Biochemist: The target is a DUF3037 domain-containing protein from Intrasporangiaceae, and the binder is a nanobody, numbered sequentially along its chain.

Target: MTTLSHPYQYVVIRCVPRVDRGEFVNVAVVLHSQSADVLAIEAHVDEARLRCLHTNVDVDGVRAGLSTLADICAGRQGAGLPVLPTAGKRFGWISAPRSTVLQPGPLHGGVCSDPLVALTELTDAMVR

Starting design: QVQLQESGGGLVQAGGSLRLSCAASGSNFRIKFMDWDRQAPGKQRELVATIDSGGNTNYADSVKGRFTISRDNAKNTVYLQMNSLKPEDTAVYYCNALVITDDDTLAHYWGQGTQVTVSS

Folding the sequences together gives this model.
Amino acid sequence: MTTLSHPYQYVVIRCVPRVDRGEFVNVAVVLHSQSADVLAIEAHVDEARLRCLHTNVDVDGVRAGLSTLADICAGRQGAGLPVLPTAGKRFGWISAPRSTVLQPGPLHGGVCSDPLVALTELTDAMVR
Amino acid sequence: QVQLQESGGGLVQAGGSLRLSCAASGSNFRIKFMDWDRQAPGKQRELVATIDSGGNTNYADSVKGRFTISRDNAKNTVYLQMNSLKPEDTAVYYCNALVITDDDTLAHYWGQGTQVTVSS
Repeated sequence: MTTLSHPYQYVVIRCVPRVDRGEFVNVAVVLHSQSADVLAIEAHVDEARLRCLHTNVDVDGVRAGLSTLADICAGRQGAGLPVLPTAGKRFGWISAPRSTVLQPGPLHGGVCSDPLVALTELTDAMVR
Repeated sequence: QVQLQESGGGLVQAGGSLRLSCAASGSNFRIKFMDWDRQAPGKQRELVATIDSGGNTNYADSVKGRFTISRDNAKNTVYLQMNSLKPEDTAVYYCNALVITDDDTLAHYWGQGTQVTVSS
């Protein structure tokens, strides 16, 4: 067994169905580990919780926005996506404060042996 | 849970060809995209070829005209045809996918990789 210890950073992505009210539901985690060369998202959308905050929330729009964040994590190119060549720069863009329906929460960090396992555990704890 | 399995790697002489496959397996999932990355020793991972749900493709400049990505949606499989191989193409090739499961979970999956070695 060769196990390296990987520092990582993450943000929880919040859905704010009514930006003017500022109430939110956590919908994803984005995690970056430079040493493991991982930038990844895991998301879970609980439509009922979102509709409790705003009956008319555009859930398909939320799913599309999360898919856009996943494209950015992967480094895919396209219209409306940032042109940022390194995973660290893309994580910086994702984690920057915004006043949109999808907003990052505060930056957190940790150390793990497998960043994708850590991502799933964080998502289970914070989102589901 | 979704698993990705790469195959088709190996040793080939410069100028040769290989075809990589990546098959996704599991229950109750849909694939949003599947892509190929590679990582040479001591280098960062590089996105090599992408294919979206509409069939649109994109390639790294270093492989344009030599590599072709394609997919078979019925088999949840993506292929990378690598022609005119060069020693600098030597790397572990990973397939990666963005997947939606029936419980409305969106997640990245990565395969374990397949070694491609191009000798001069």

How does the binder sit?

Structural biologist: Every structure and effect on binding here is computed, not measured. The binder's CDR3 runs along a target strand, with D104 and L106 making backbone hydrogen bonds to the target's V45 and A43. Their side chains reach the target's R63 and L66 on a neighboring helix. In CDR1, F33 rests against the target's A74 and R76, and D35 forms a salt bridge with that arginine. Framework residues R45 and W110 meet the target's D37 and L116.

Biochemist: How do D104->K and L106->Y together alter the interaction?

Structural biologist: The predicted interaction is greatly diminished, so the starting design remains the running best. No reliable pose emerges. Lysine would put a positive charge by the target's R63, where aspartate made a salt bridge, and tyrosine may crowd leucine's place against the target's A43 and L66. Either could be responsible.

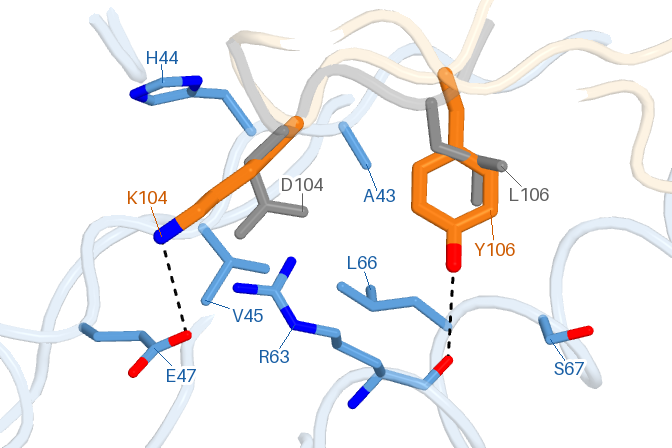
D104->K and L106->Y near the target's A43, V45, R63 and L66, with old side chains gray, new ones orange and target residues blue. Each close-up shows one of several predicted models, with close polar atoms joined by dashes; a bond that most other predictions lack is treated as absent in the text.

Biochemist: Were the binder to carry T50->A and L106->Q, how would it fare?

Structural biologist: Likely far worse than the running best, with no dependable placement. T50 in CDR2 only grazes the target's R76, whereas L106 sits against the target's A43 and L66. I suspect polar glutamine suits that nonpolar spot poorly, but the mutations aren't separated.

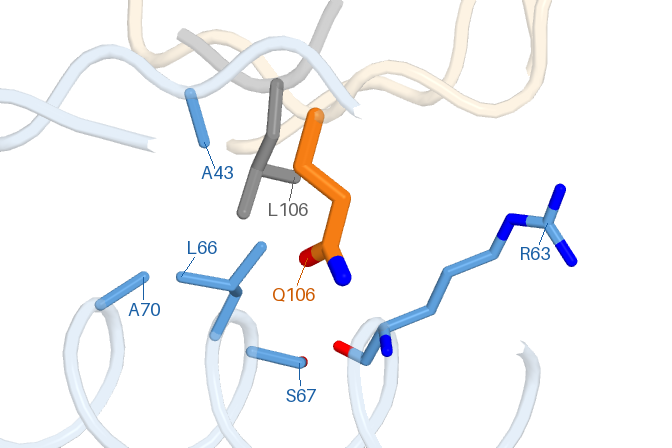
L106->Q laid onto the earlier design's pose, near the target's A43, R63 and L66.

Biochemist: Do T101->S and A107->R in CDR3 hurt binding?

Structural biologist: No, they are predicted to help, and both carry forward into the new running best. Position 101 has no consistent target contact with either residue. Arginine keeps alanine's contact with the target's E42 and adds a salt bridge to it, while the binder's T105 loses its contact there. The charge pair is the plausible gain, though serine may contribute.

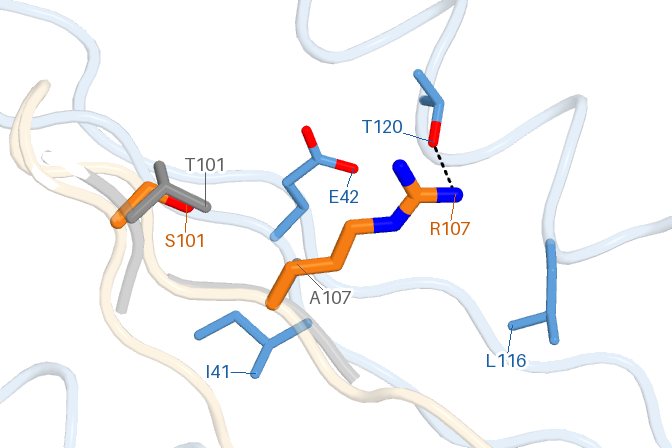
A107->R and T101->S, with the target's I41, E42, L116 and T120.

Biochemist: Before I put D35->E and D104->N on the order sheet, does binding suffer?

Structural biologist: Yes, predicted binding suffers, so neither is kept. Glutamate fails to maintain the salt bridge to the target's R76. Asparagine keeps the backbone bond to the target's V45 but offers R63 a hydrogen bond in place of a charge pair. The pose also shifts: the binder's K32 pairs with the target's D71, while its R45 loses a hydrogen bond to the target's D37. I can't apportion the loss.

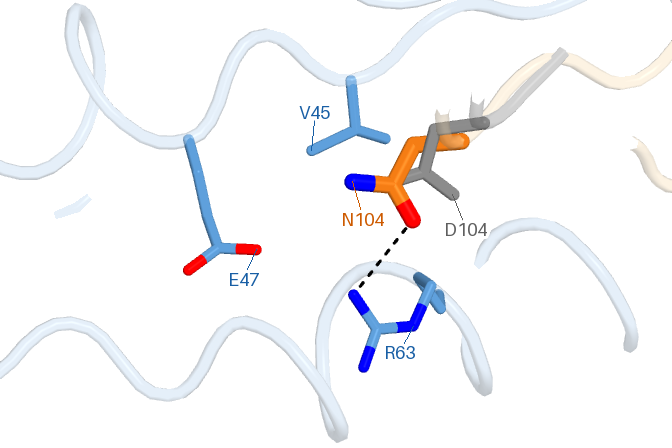
D104->N beside the target's V45, E47 and R63.

Biochemist: What would you expect F33->E to do to binding strength?

Structural biologist: Probably weaken it, so phenylalanine stays. Glutamate gains a salt bridge with the target's R76, but gives up the ring's contact with A74 and lies near the target's negatively charged D71. Repulsion and lost nonpolar contact seem to outweigh the new bridge.

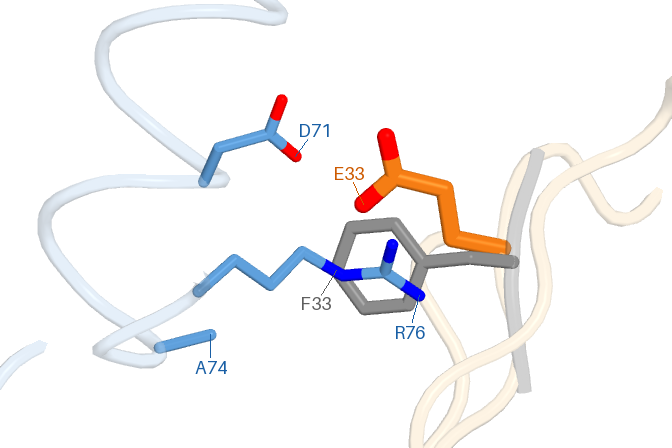
F33->E among the target's D71, A74 and R76.

Biochemist: Would ordering R107->L give me a better binder than I have now?

Structural biologist: No, a much worse one by prediction, without a convincing pose. Leucine cannot replace the salt bridge to the target's E42. Yet the starting design manages with alanine here, so a larger greasy group beside that carboxylate may carry its own penalty.

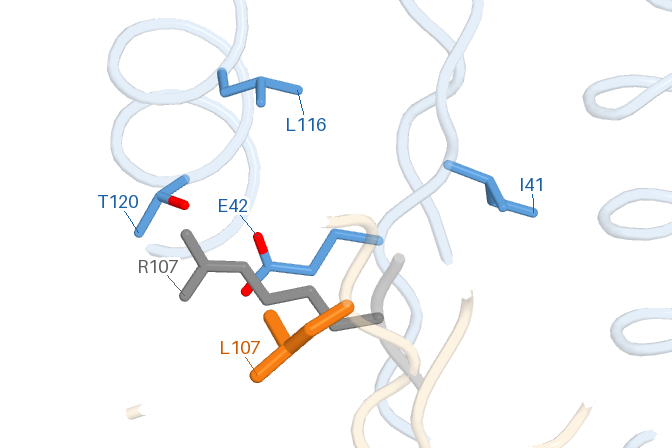
R107->L near the target's I41, E42, L116 and T120.

Biochemist: How do K32->Q and D104->L change the interaction?

Structural biologist: The modelled interaction is sharply diminished, and the binder finds no trustworthy placement. K32 in CDR1 only brushes the target's S67, while leucine at 104 removes the charge that pairs with the target's R63. That makes 104 the likelier cause, though this design can't establish it.

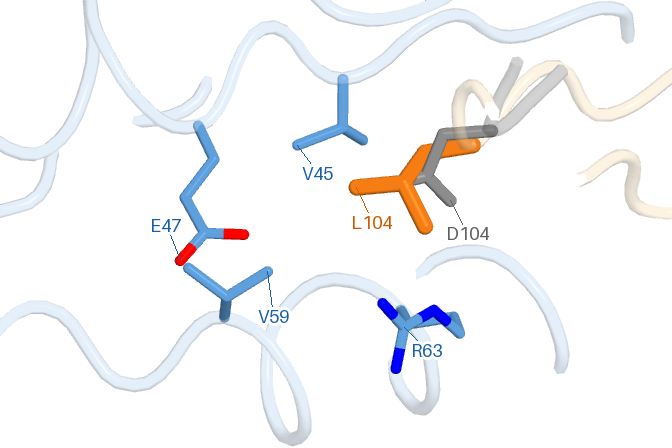
D104->L with the target's V45, E47, V59 and R63.

Biochemist: With D103->Q and L106->Q, how would it compare with the running best?

Structural biologist: Likely far worse. In the running best, D103 hydrogen-bonds to the target's H44 and forms a salt bridge with its R128. Glutamine loses both and merely skims the target's R63. Q106 keeps the backbone bond to the target's A43 but no longer contacts L66. Elsewhere, the binder's D35 loses its bridge to the target's R76. The strand pairing survives, which suggests that backbone bonds alone are not enough.

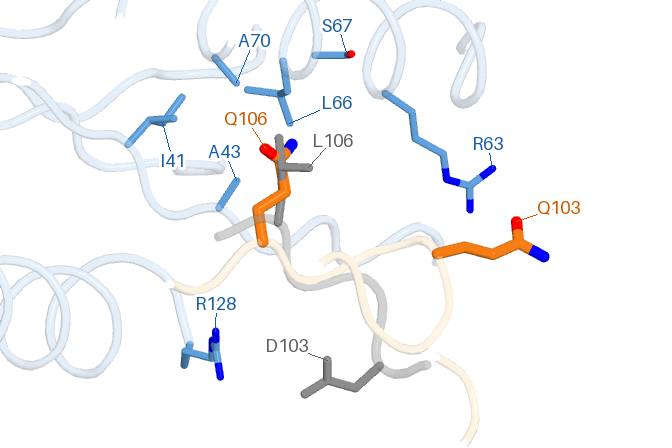
D103->Q and L106->Q with the target's A43, R63, L66 and R128.

Biochemist: Do R107->V and H108->R hurt binding?

Structural biologist: Yes, they are predicted to hurt it badly, leaving the pose unresolved. Valine gives up the charge pair with the target's E42. Histidine lies against the target's A40, I41 and A70, a nonpolar patch that may not accommodate a long, charged arginine. Moving the positive charge along by one residue apparently doesn't compensate.

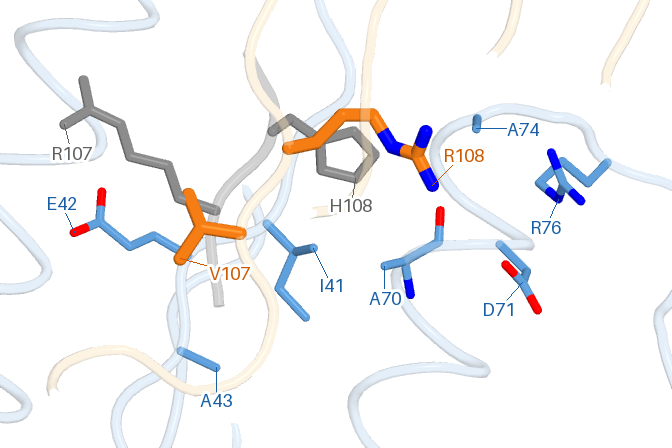
R107->V and H108->R laid onto the earlier design's pose, near the target's I41, E42 and A70.

Biochemist: Before I order R107->F, does it cost me any binding?

Structural biologist: Yes, a great deal in the prediction, and no credible pose forms. The ring offers bulk but no positive charge for the target's E42. As with leucine, a large hydrophobe seems a poor neighbor for that acid.

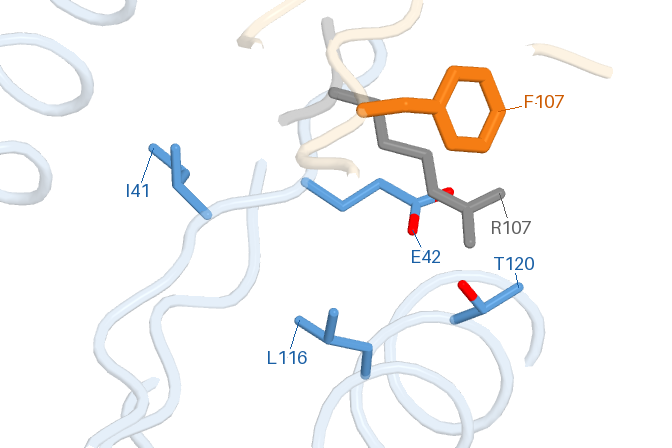
R107->F beside the target's I41, E42, L116 and T120.

Biochemist: What would you expect from D104->N with R107->I?

Structural biologist: Probably much weaker binding, with the binder's position uncertain. The mutations remove the charges that pair with the target's R63 and E42. The earlier design with N104 still has a defined pose, so isoleucine may be the heavier burden, although that design also differs at position 35.

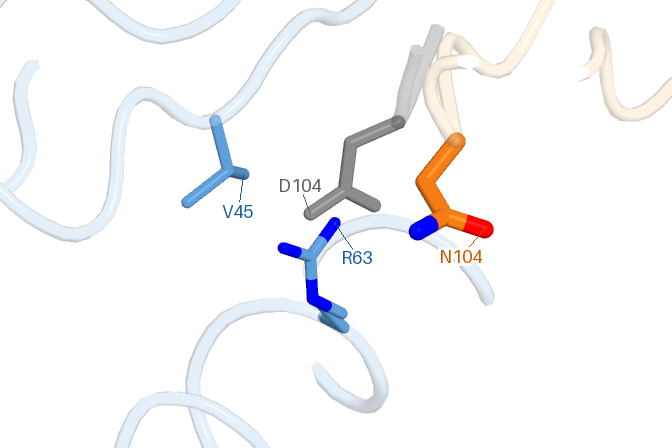
D104->N next to the target's V45 and R63.

Biochemist: Would K32->H with D104->F give me a better binder?

Structural biologist: No, a worse one as modelled, so the running best stands. Histidine hydrogen-bonds to the target's D71. Phenylalanine keeps the backbone bond to the target's V45 and lies against V45, R63 and L66, but cannot form the salt bridge. The pose shifts, and the binder's R45 and L98 lose interactions with the target's D37 and A70. Extra nonpolar contact doesn't appear to repay these losses.

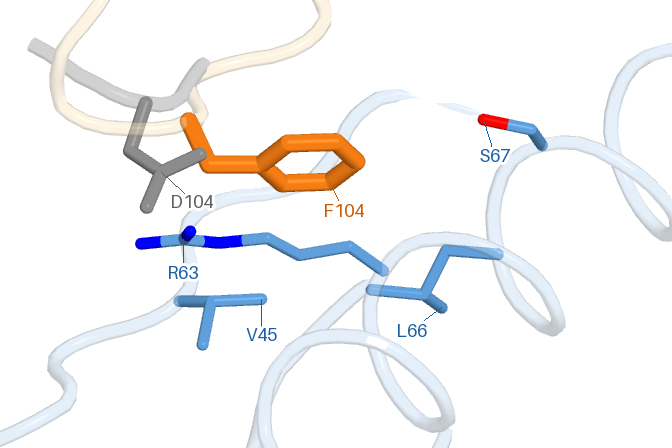
D104->F among the target's V45, R63, L66 and S67.

Biochemist: How do D35->T and H108->N alter the interaction?

Structural biologist: The predicted interaction is enhanced, and both join the running best. Threonine gives up the salt bridge to the target's R76, and asparagine only lightly contacts the target's A40 and I41, where histidine sat closely. Meanwhile the binder's F33 gains contact with the target's A70 and D71, and its T50 hydrogen-bonds to R76. The mutations may let neighbors settle better, but neither can be credited alone.

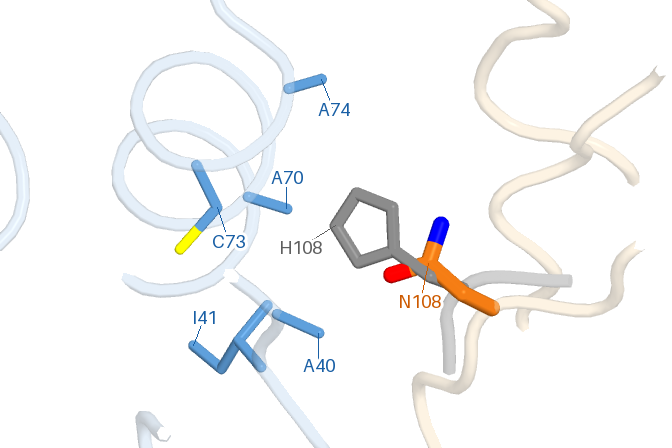
H108->N near the target's A40, I41, A70 and A74.

Biochemist: Were it to carry F33->N and N108->T, how would it fare?

Structural biologist: Likely far worse than the running best. The F33 ring spans the target's A70, D71, A74 and R76, and asparagine replaces all that with a hydrogen bond to D71. T108 makes only glancing contact with the target's I41, much like its predecessor. Losing the ring is the likelier cause, in line with F33->E.

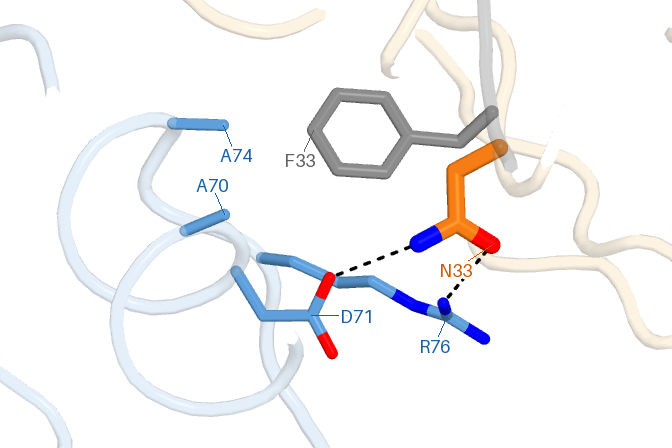
F33->N with the target's A70, D71, A74 and R76.

Biochemist: Does T57->I in CDR2 hurt binding?

Structural biologist: No, it is predicted to help, and this design becomes the running best. Neither residue makes lasting contact with the target, so direct contacts don't explain the gain. The binder's nearby D52 now rests against the target's R76, which may reflect an indirect effect on CDR2.

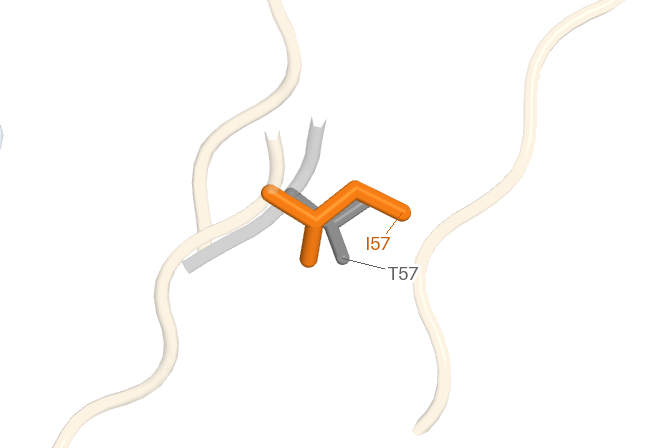
T57->I, with no target residue close enough to be drawn.

Biochemist: Before D52->L goes on the order sheet, does it hurt binding?

Structural biologist: Yes, predicted binding suffers severely, with no reliable pose, so aspartate stays. D52 both touches the target's R76 and forms a salt bridge with it. Leucine has a similar branched shape but no charge, which suggests that the charge is what counts.

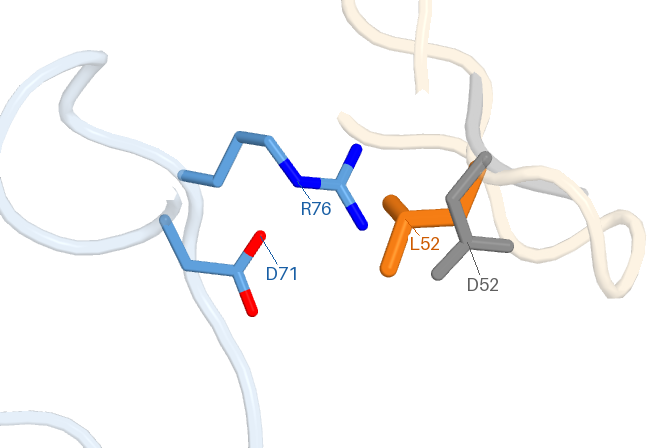
D52->L laid onto the earlier design's pose, near the target's D71 and R76.

Biochemist: Which design is best overall?

Structural biologist: The one carrying D35->T, T57->I, T101->S, A107->R and H108->N. It is predicted to bind far better than the starting design, with a confidently modelled interface.

Final design: QVQLQESGGGLVQAGGSLRLSCAASGSNFRIKFMTWDRQAPGKQRELVATIDSGGNINYADSVKGRFTISRDNAKNTVYLQMNSLKPEDTAVYYCNALVISDDDTLRNYWGQGTQVTVSS

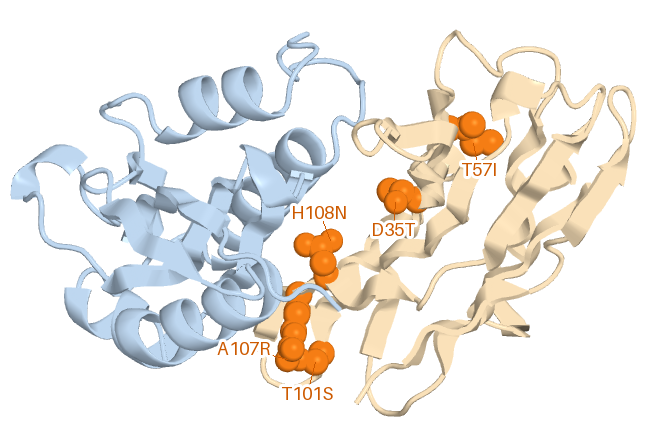
The whole final complex, with the target pale blue, the binder pale orange and the side chains that differ from the start as orange spheres.

Biochemist: So what does this target want from a binder?

Structural biologist: The predictions favor a CDR3 paired with the target's strand, with backbone bonds from binder positions 104 and 106 to the target's V45 and A43. Along it they favor complementary charges: the binder's D103, D104 and R107 facing the target's R128, R63 and E42. Leucine at 106 suits the target's A43 and L66, and a small polar N108 can hydrogen-bond to the backbone of the target's I41. The evidence at 103, 104, 106 and 108 comes only from paired mutations.

Around the target's R76, they favor the binder's aromatic F33, which also covers the target's A70 and A74, plus T50 as a hydrogen-bond partner and an acidic D52. An acid at binder position 35 appears dispensable, and isoleucine at 57 is favored without touching the target.

They disfavor bulky hydrophobes at binder position 107, polar replacements for F33 or L106, and removing the negative charge at 52 or 104. A new salt bridge is no guarantee of a predicted gain, especially if it costs nonpolar contact and puts an acid beside the target's D71.